Recognition of a PspA/IM30 family protein by a helical minibinder

A methionine lies among charged side chains on a helix of the target, a PspA/IM30 family protein from Rubrobacteraceae. The starting design, an 84-residue minibinder, brings both its helices against this residue.

Target sequence: MGTIRLRSFPGVARRAIGRLFGRRKKAPTPDMALISRAASAIREYASEHAALFERAERLREKADRLERAGIPSESAANRAERARMEVETGLLALRASFASSAGGSAGERAFDHEVERLYPTLGVPGQ

Starting design: MKKETLEELDEEYEEYQEFKKKLKELEEKLFKKLYKENSGDSSDEEEEEALKKFKKKADKAYEPKEESFEEYFREKRKELEEEQ

Structure prediction before any mutation:
Amino acid sequence: MGTIRLRSFPGVARRAIGRLFGRRKKAPTPDMALISRAASAIREYASEHAALFERAERLREKADRLERAGIPSESAANRAERARMEVETGLLALRASFASSAGGSAGERAFDHEVERLYPTLGVPGQ
Amino acid sequence: MKKETLEELDEEYEEYQEFKKKLKELEEKLFKKLYKENSGDSSDEEEEEALKKFKKKADKAYEPKEESFEEYFREKRKELEEEQ
């Protein structure tokens, strides 16, 4: 019971984010033009799909509130994770599109950099 | 301990099944829209190949999460049935 609750939340969310947004080994100097374009693309997407982002944030806040109150709910946490996955699916599609039109691997790195900067709560560090 | 009924668990499971359908629809709909907006005059064959690759990557990324959700429902149902 307790182990399953904890593993379902942090491990699944963290692993998916890390795989999709890459790792930063020997990273080149950031291309500021690509970073600016990535930020614009992400913000435009988030504006067009604001309801998805708002629902994911609302559900995560509810699950976190229950946990802080000492009455964690696996149901609430699972709903929050599923809402986050809907947001992530769109960001993955946008990432693929952005990279194909803007710099390939450098575009992917710029996109990942900006997702982490704009939406740091999409992944929980150190899960 | 806040008890959850089997009826409530069944409703949760239906919600989860609808989520899986919605996720696949979002995957395809958003990919096609964004691909057309950013790839210019690509052929339909190139788009379908790109979609196939994207779906395969997404499926791999989500497989552990789906397994975790299925295990939750399986274990929770077992728990509630034993309390009957």

All structures here are computed, and every effect comes from comparing modelled complexes rather than from measurement. Each variant carries one substitution in the running best, initially the starting design.

1. E75L replaces a glutamate on the binder's second helix that has no steady contact with the target. The variant is predicted to behave as a binder equivalent to the running best. Leucine finds no partner either, which probably explains the indifference, and it is not kept.

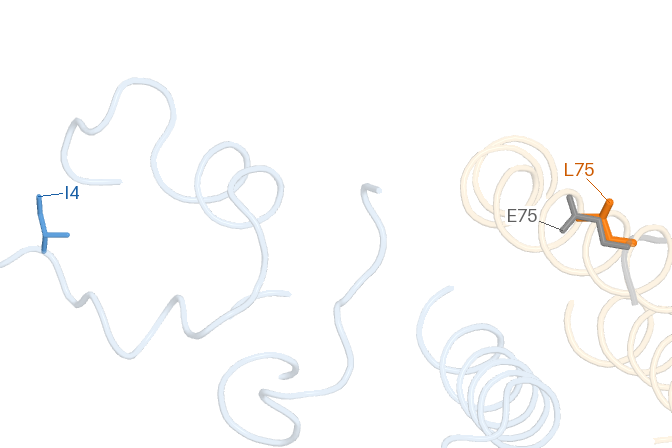
E75L near target Ile4, with the old side chain gray, the new one orange and target residues blue. The close-ups each come from a single predicted structure, whose polar contacts are dashed; the text follows the consensus of the predictions, so the two can differ.

2. E12R reverses the charge of a first-helix glutamate that rests against target Ser75 and hydrogen-bonds to it. The binder bearing E12R is expected to stick far worse than the running best. No reliable pose emerges. Arginine may forfeit the hydrogen bond while bringing positive charge toward target Arg79.

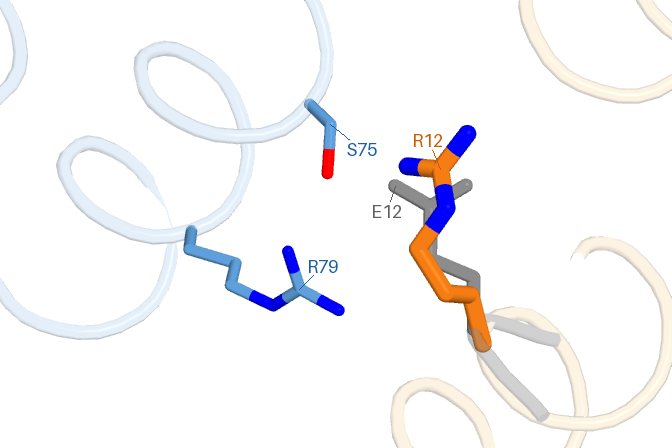
E12R laid onto the earlier design's pose, with target Ser75 and Arg79.

3. E15M alters the first-helix glutamate that forms a salt bridge with target Arg79. Following E15M, the target is predicted to be bound far more weakly. Methionine makes no lasting contact. Farther along, binder Leu30 settles against target Tyr45 and Gly90, while binder Leu34 loses its contacts with target Ala93 and Ser97. The missing charge pair is the likely cause.

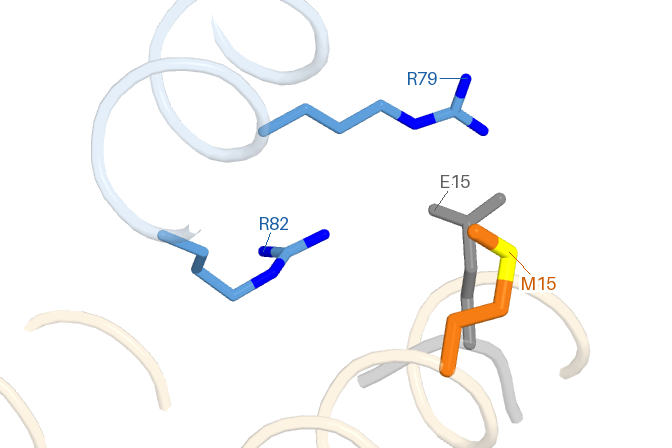
E15M with target Arg79 and Arg82.

4. Y16W enlarges a first-helix tyrosine that lies against target Arg82. According to the prediction, the variant binds worse than the running best. Tryptophan still meets Arg82, and new contacts form with target Thr89 and Glu74, but binder Glu12 loses its hydrogen bond and binder Glu15 its salt bridge. The larger ring may displace these polar neighbours.

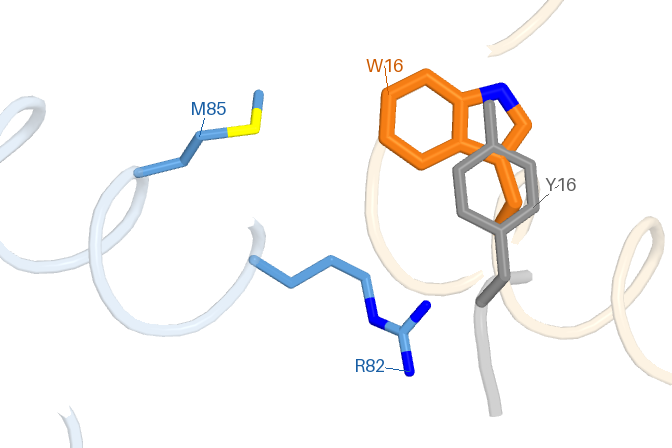
Y16W with target Arg82 and Met85.

5. E79R reverses a charge late in the binder's second helix, where the glutamate has no regular partner. In the model, the variant behaves much like the running best and is set aside. Arginine only grazes target Glu74, apparently too little for their opposite charges to matter.

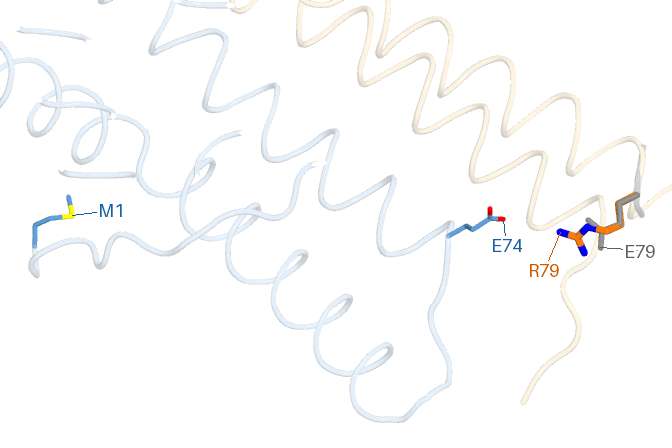
E79R with target Met1 and Glu74.

6. Y16E exchanges the binder tyrosine lying on target Arg82 for an acid. The binder bearing it is predicted to stick far worse than the running best, and cannot be placed with confidence. Although glutamate could in principle pair with arginine, this result and Y16W suggest that the position needs a ring of tyrosine's size.

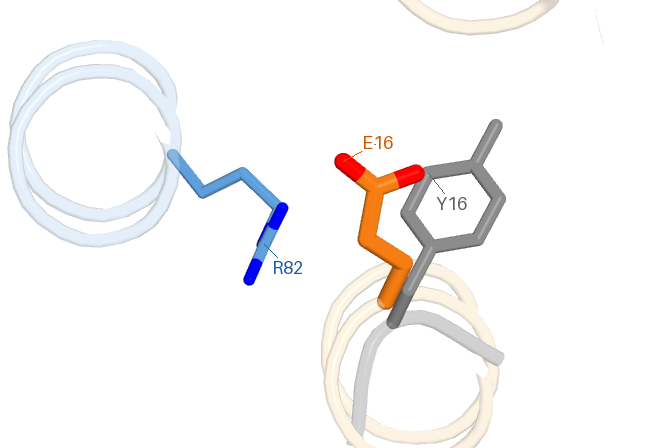
Y16E laid onto the earlier design's pose, with target Arg82.

7. L30F changes a first-helix leucine that only brushes target Tyr45, His49, Gly90 and Ala93. Following L30F, the target is expected to be bound better, and the variant becomes the running best. Phenylalanine sits firmly against Tyr45, His49 and Gly90. Glycine, lacking a side chain, leaves a hollow on a helix, and the ring plausibly fills space that leucine left open.

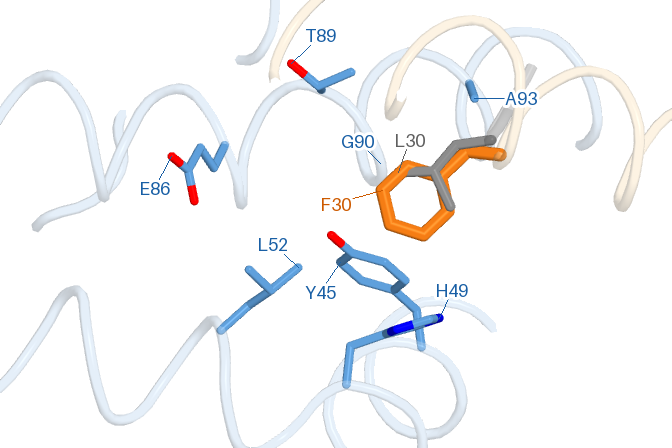
L30F with target Tyr45, His49, Gly90 and their neighbours.

8. K65R replaces a second-helix lysine that lies against target Glu81 and Met85 and forms a salt bridge with the former. According to the prediction, the variant binds about as well as the running best, which stands. Arginine keeps these contacts and adds a salt bridge to target Glu88. However, it sits near the like charge of target Arg84, and binder Tyr62 loses a hydrogen bond to the Met85 backbone, so gains and losses may cancel.

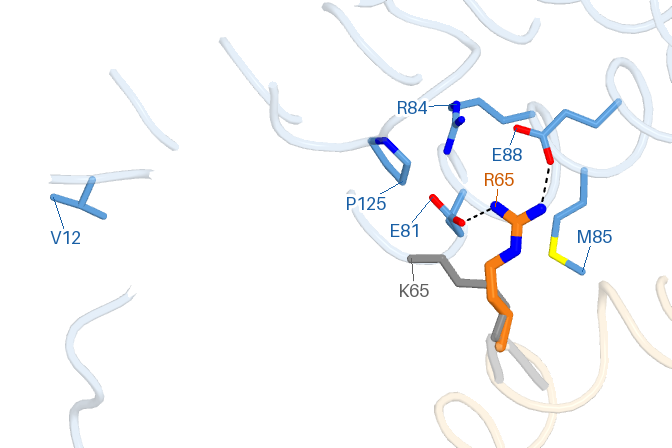
K65R with target Glu81, Arg84, Met85 and Glu88.

9. F69Y adds a hydroxyl to the second-helix ring nestled among target Asn78, Glu81, Arg82 and Met85. The variant is computed to behave as a compromised binder. Tyrosine hydrogen-bonds to Glu81 but gives up packing against it and Met85, and binder Tyr62 loses its bond to the target Thr89 backbone. The new polar contact seems a poor trade for a snug nonpolar fit.

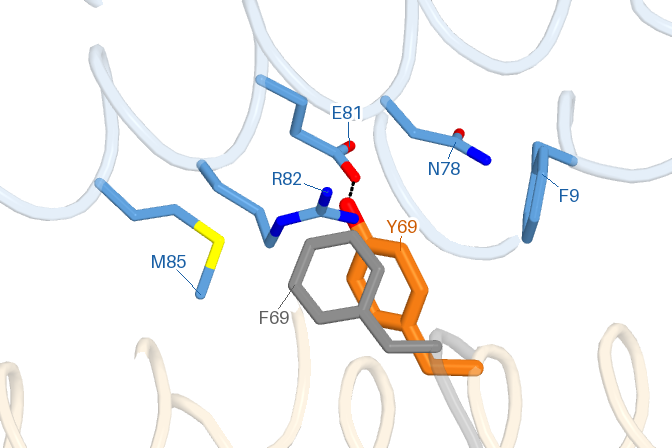
F69Y with target Asn78, Glu81, Arg82 and Met85.

10. E15I puts a branched, nonpolar side chain in place of the binder glutamate paired with target Arg79. This binder is predicted to stick far worse than the running best. It adopts a different pose, with isoleucine just skimming target Phe9 and Arg82, which suggests that the salt bridge helps fix the binder's orientation.

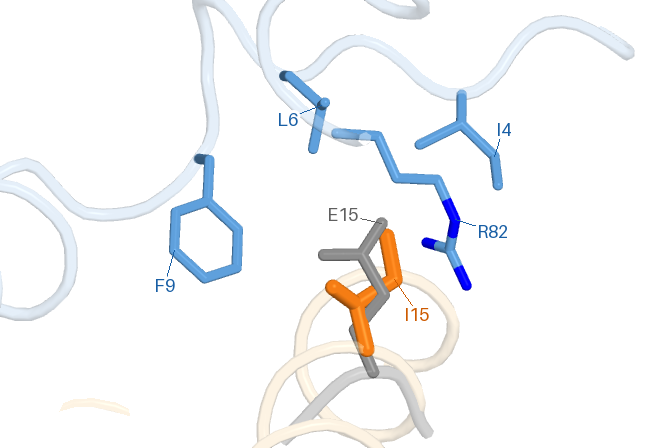
E15I with target Ile4, Leu6, Phe9 and Arg82, the old binder laid onto the new pose.

11. L34F changes a first-helix leucine that rests on target Ala93 and Leu94. Following L34F, the target is predicted to be bound better, and the substitution is carried forward alongside L30F. Phenylalanine keeps both partners and also reaches target Tyr45, while its backbone hydrogen-bonds to target Ser97, as in the starting design. The broader ring probably covers this largely nonpolar patch more fully.

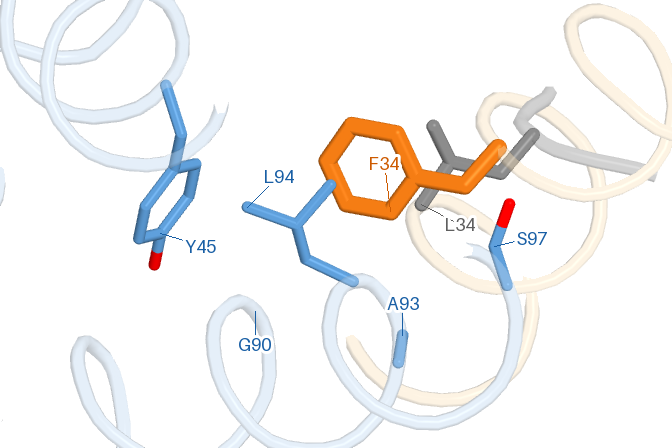
L34F with target Tyr45, Ala93, Leu94 and Ser97.

12. F19W enlarges the first-helix phenylalanine seated against target Arg82, Met85 and Glu86. According to the prediction, the variant binds far worse than the running best. No dependable pose is found, so the cause is uncertain, but an already occupied site may lack room for tryptophan's double ring.

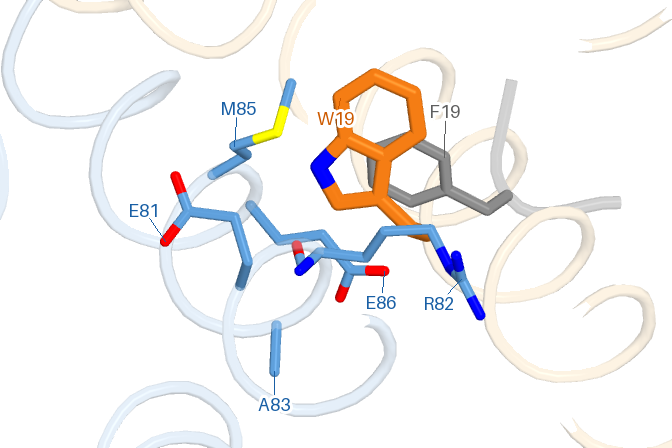
F19W laid onto the earlier design's pose, with target Arg82, Met85 and Glu86.

13. A61K lengthens a second-helix alanine that scarcely meets target Gln127. The variant is modelled as equivalent to the running best and is not retained. Lysine forms a salt bridge with target Glu88, leans on target Leu92 and hydrogen-bonds to the target backbone at Pro125 and Gln127. These contacts do not explain the absence of a gain.

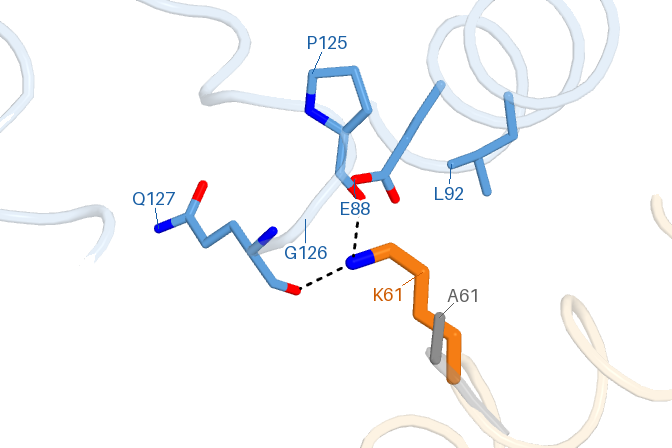
A61K with target Glu88, Leu92, Pro125 and Gln127.

14. K65R returns, now with Phe34 in the binder, replacing the lysine that touches target Glu81 and Met85 and lies near target Arg84. The binder bearing it is expected to stick about as well as the running best, and lysine stays. Arginine again adds a salt bridge to target Glu88, while binder Tyr62 loses its bonds to the target backbone at Met85 and Thr89. Either basic residue appears to serve.

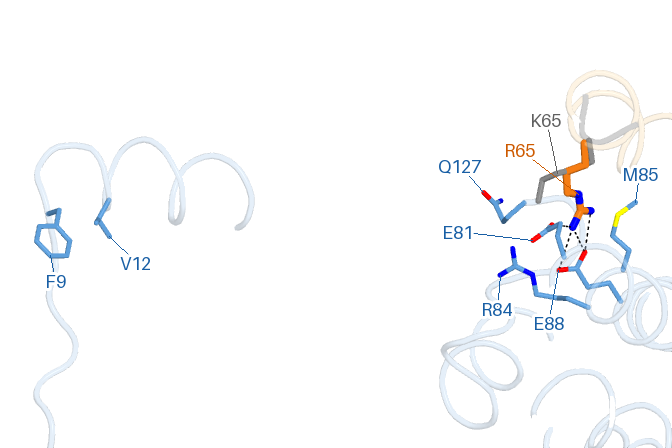
K65R with target Glu81, Arg84, Met85 and Glu88.

15. D10E lengthens a first-helix acid that has no stable contact with the target. Following D10E, the target is predicted to be bound about as well as by the running best, which is unchanged. Glutamate also stays clear of the interface, and a distant new salt bridge from binder Lys65 to target Glu88 brings no evident benefit.

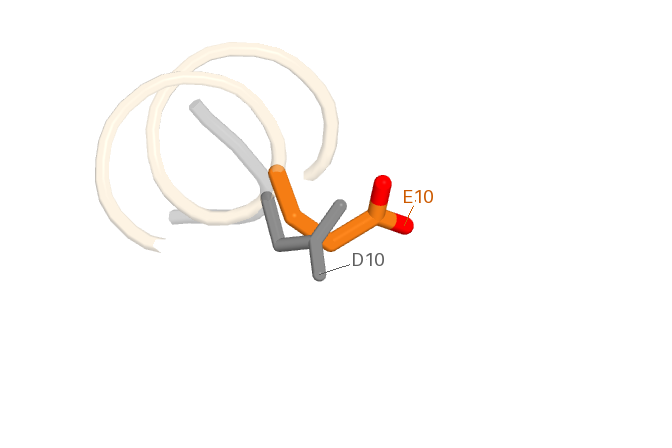
D10E, with no target residue close enough to be drawn.

16. Y62A removes a second-helix ring that lies on target Met85 and Leu92 and hydrogen-bonds to the Met85 backbone and to both backbone and side chain of target Thr89. According to the prediction, the variant binds about as well as the running best, and it is not adopted. Alanine retains only a glancing contact with Met85. The contacts leave this tolerance unexplained.

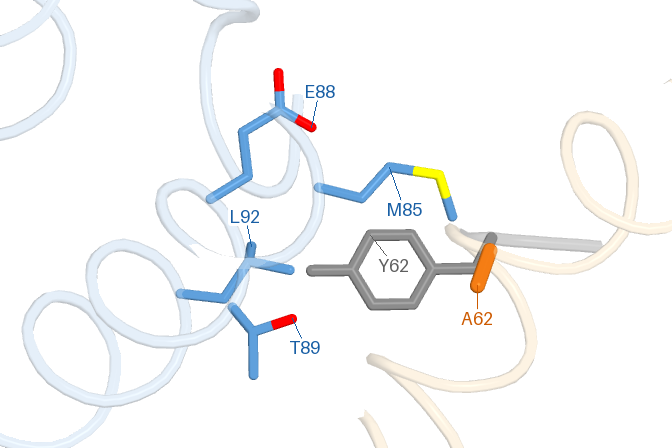
Y62A with target Met85, Glu88, Thr89 and Leu92.

17. A61M offers a long nonpolar side chain where the binder's alanine just reaches target Gln127. The variant is predicted to behave like the running best, so alanine remains. Methionine settles on target Leu92. Since lysine also changes little here, the position seems peripheral to recognition.

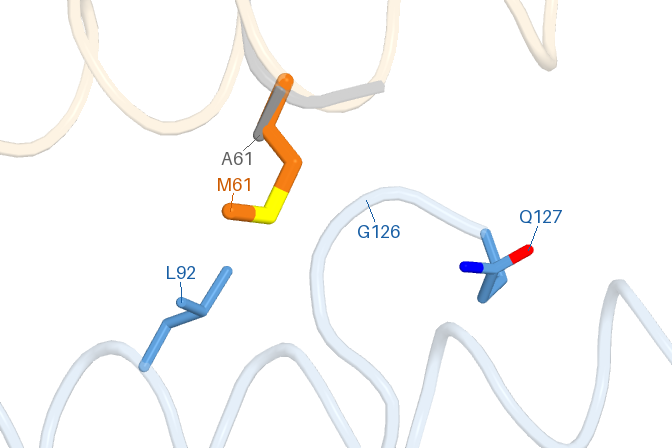
A61M with target Leu92, Gly126 and Gln127.

18. E15A truncates the binder glutamate that pairs with target Arg79. The binder bearing E15A is expected to stick far worse than the running best, and no trustworthy pose results. Methionine, isoleucine and alanine differ in shape and size yet all fare badly, which points to their shared lack of negative charge.

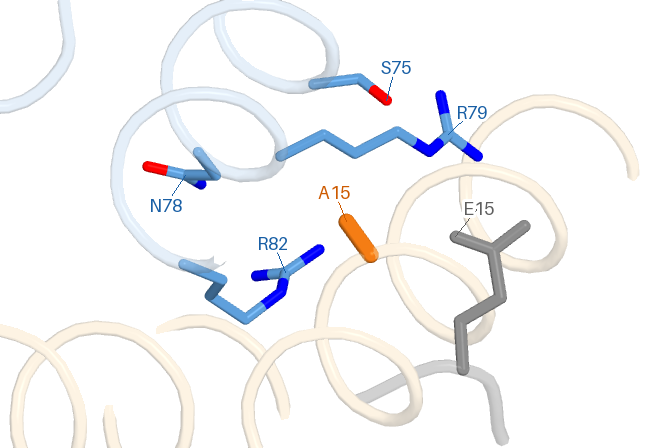
E15A laid onto the earlier design's pose, with target Ser75, Asn78, Arg79 and Arg82.

The best design overall combines L30F and L34F. Its modelled interface is confident, and it is predicted to bind far better than the starting design.

Final design: MKKETLEELDEEYEEYQEFKKKLKELEEKFFKKFYKENSGDSSDEEEEEALKKFKKKADKAYEPKEESFEEYFREKRKELEEEQ

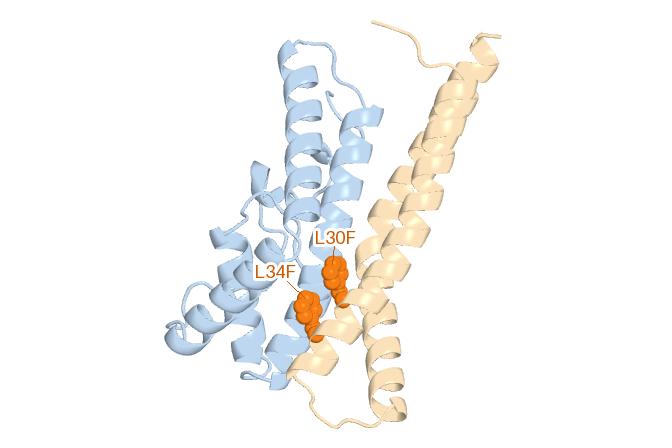
The whole final complex, with the target pale blue, the binder pale orange and the side chains that differ from the start as orange spheres.

The predictions favor a binder with acids at one end of its first helix and aromatic rings along it. Binder Glu15 should face target Arg79, and binder Glu12 should meet target Ser75. Nonpolar replacements at 15 and charge reversal at 12 are to be avoided. At binder positions 30 and 34, phenylalanine is preferred to leucine for covering target Tyr45, His49, Gly90, Ala93 and Leu94.

Around target Arg82 and Met85, the predictions favor binder Tyr16, Phe19 and Phe69 as they stand. Tryptophan at 16 or 19, glutamate at 16 and tyrosine at 69 all weaken modelled binding. Binder position 65 accepts either lysine or arginine opposite target Glu81, and positions 10, 61, 62, 75 and 79 tolerate the substitutions tried. Extra salt bridges to target Glu88 bring no predicted gain, whereas fuller packing beside target Tyr45 does.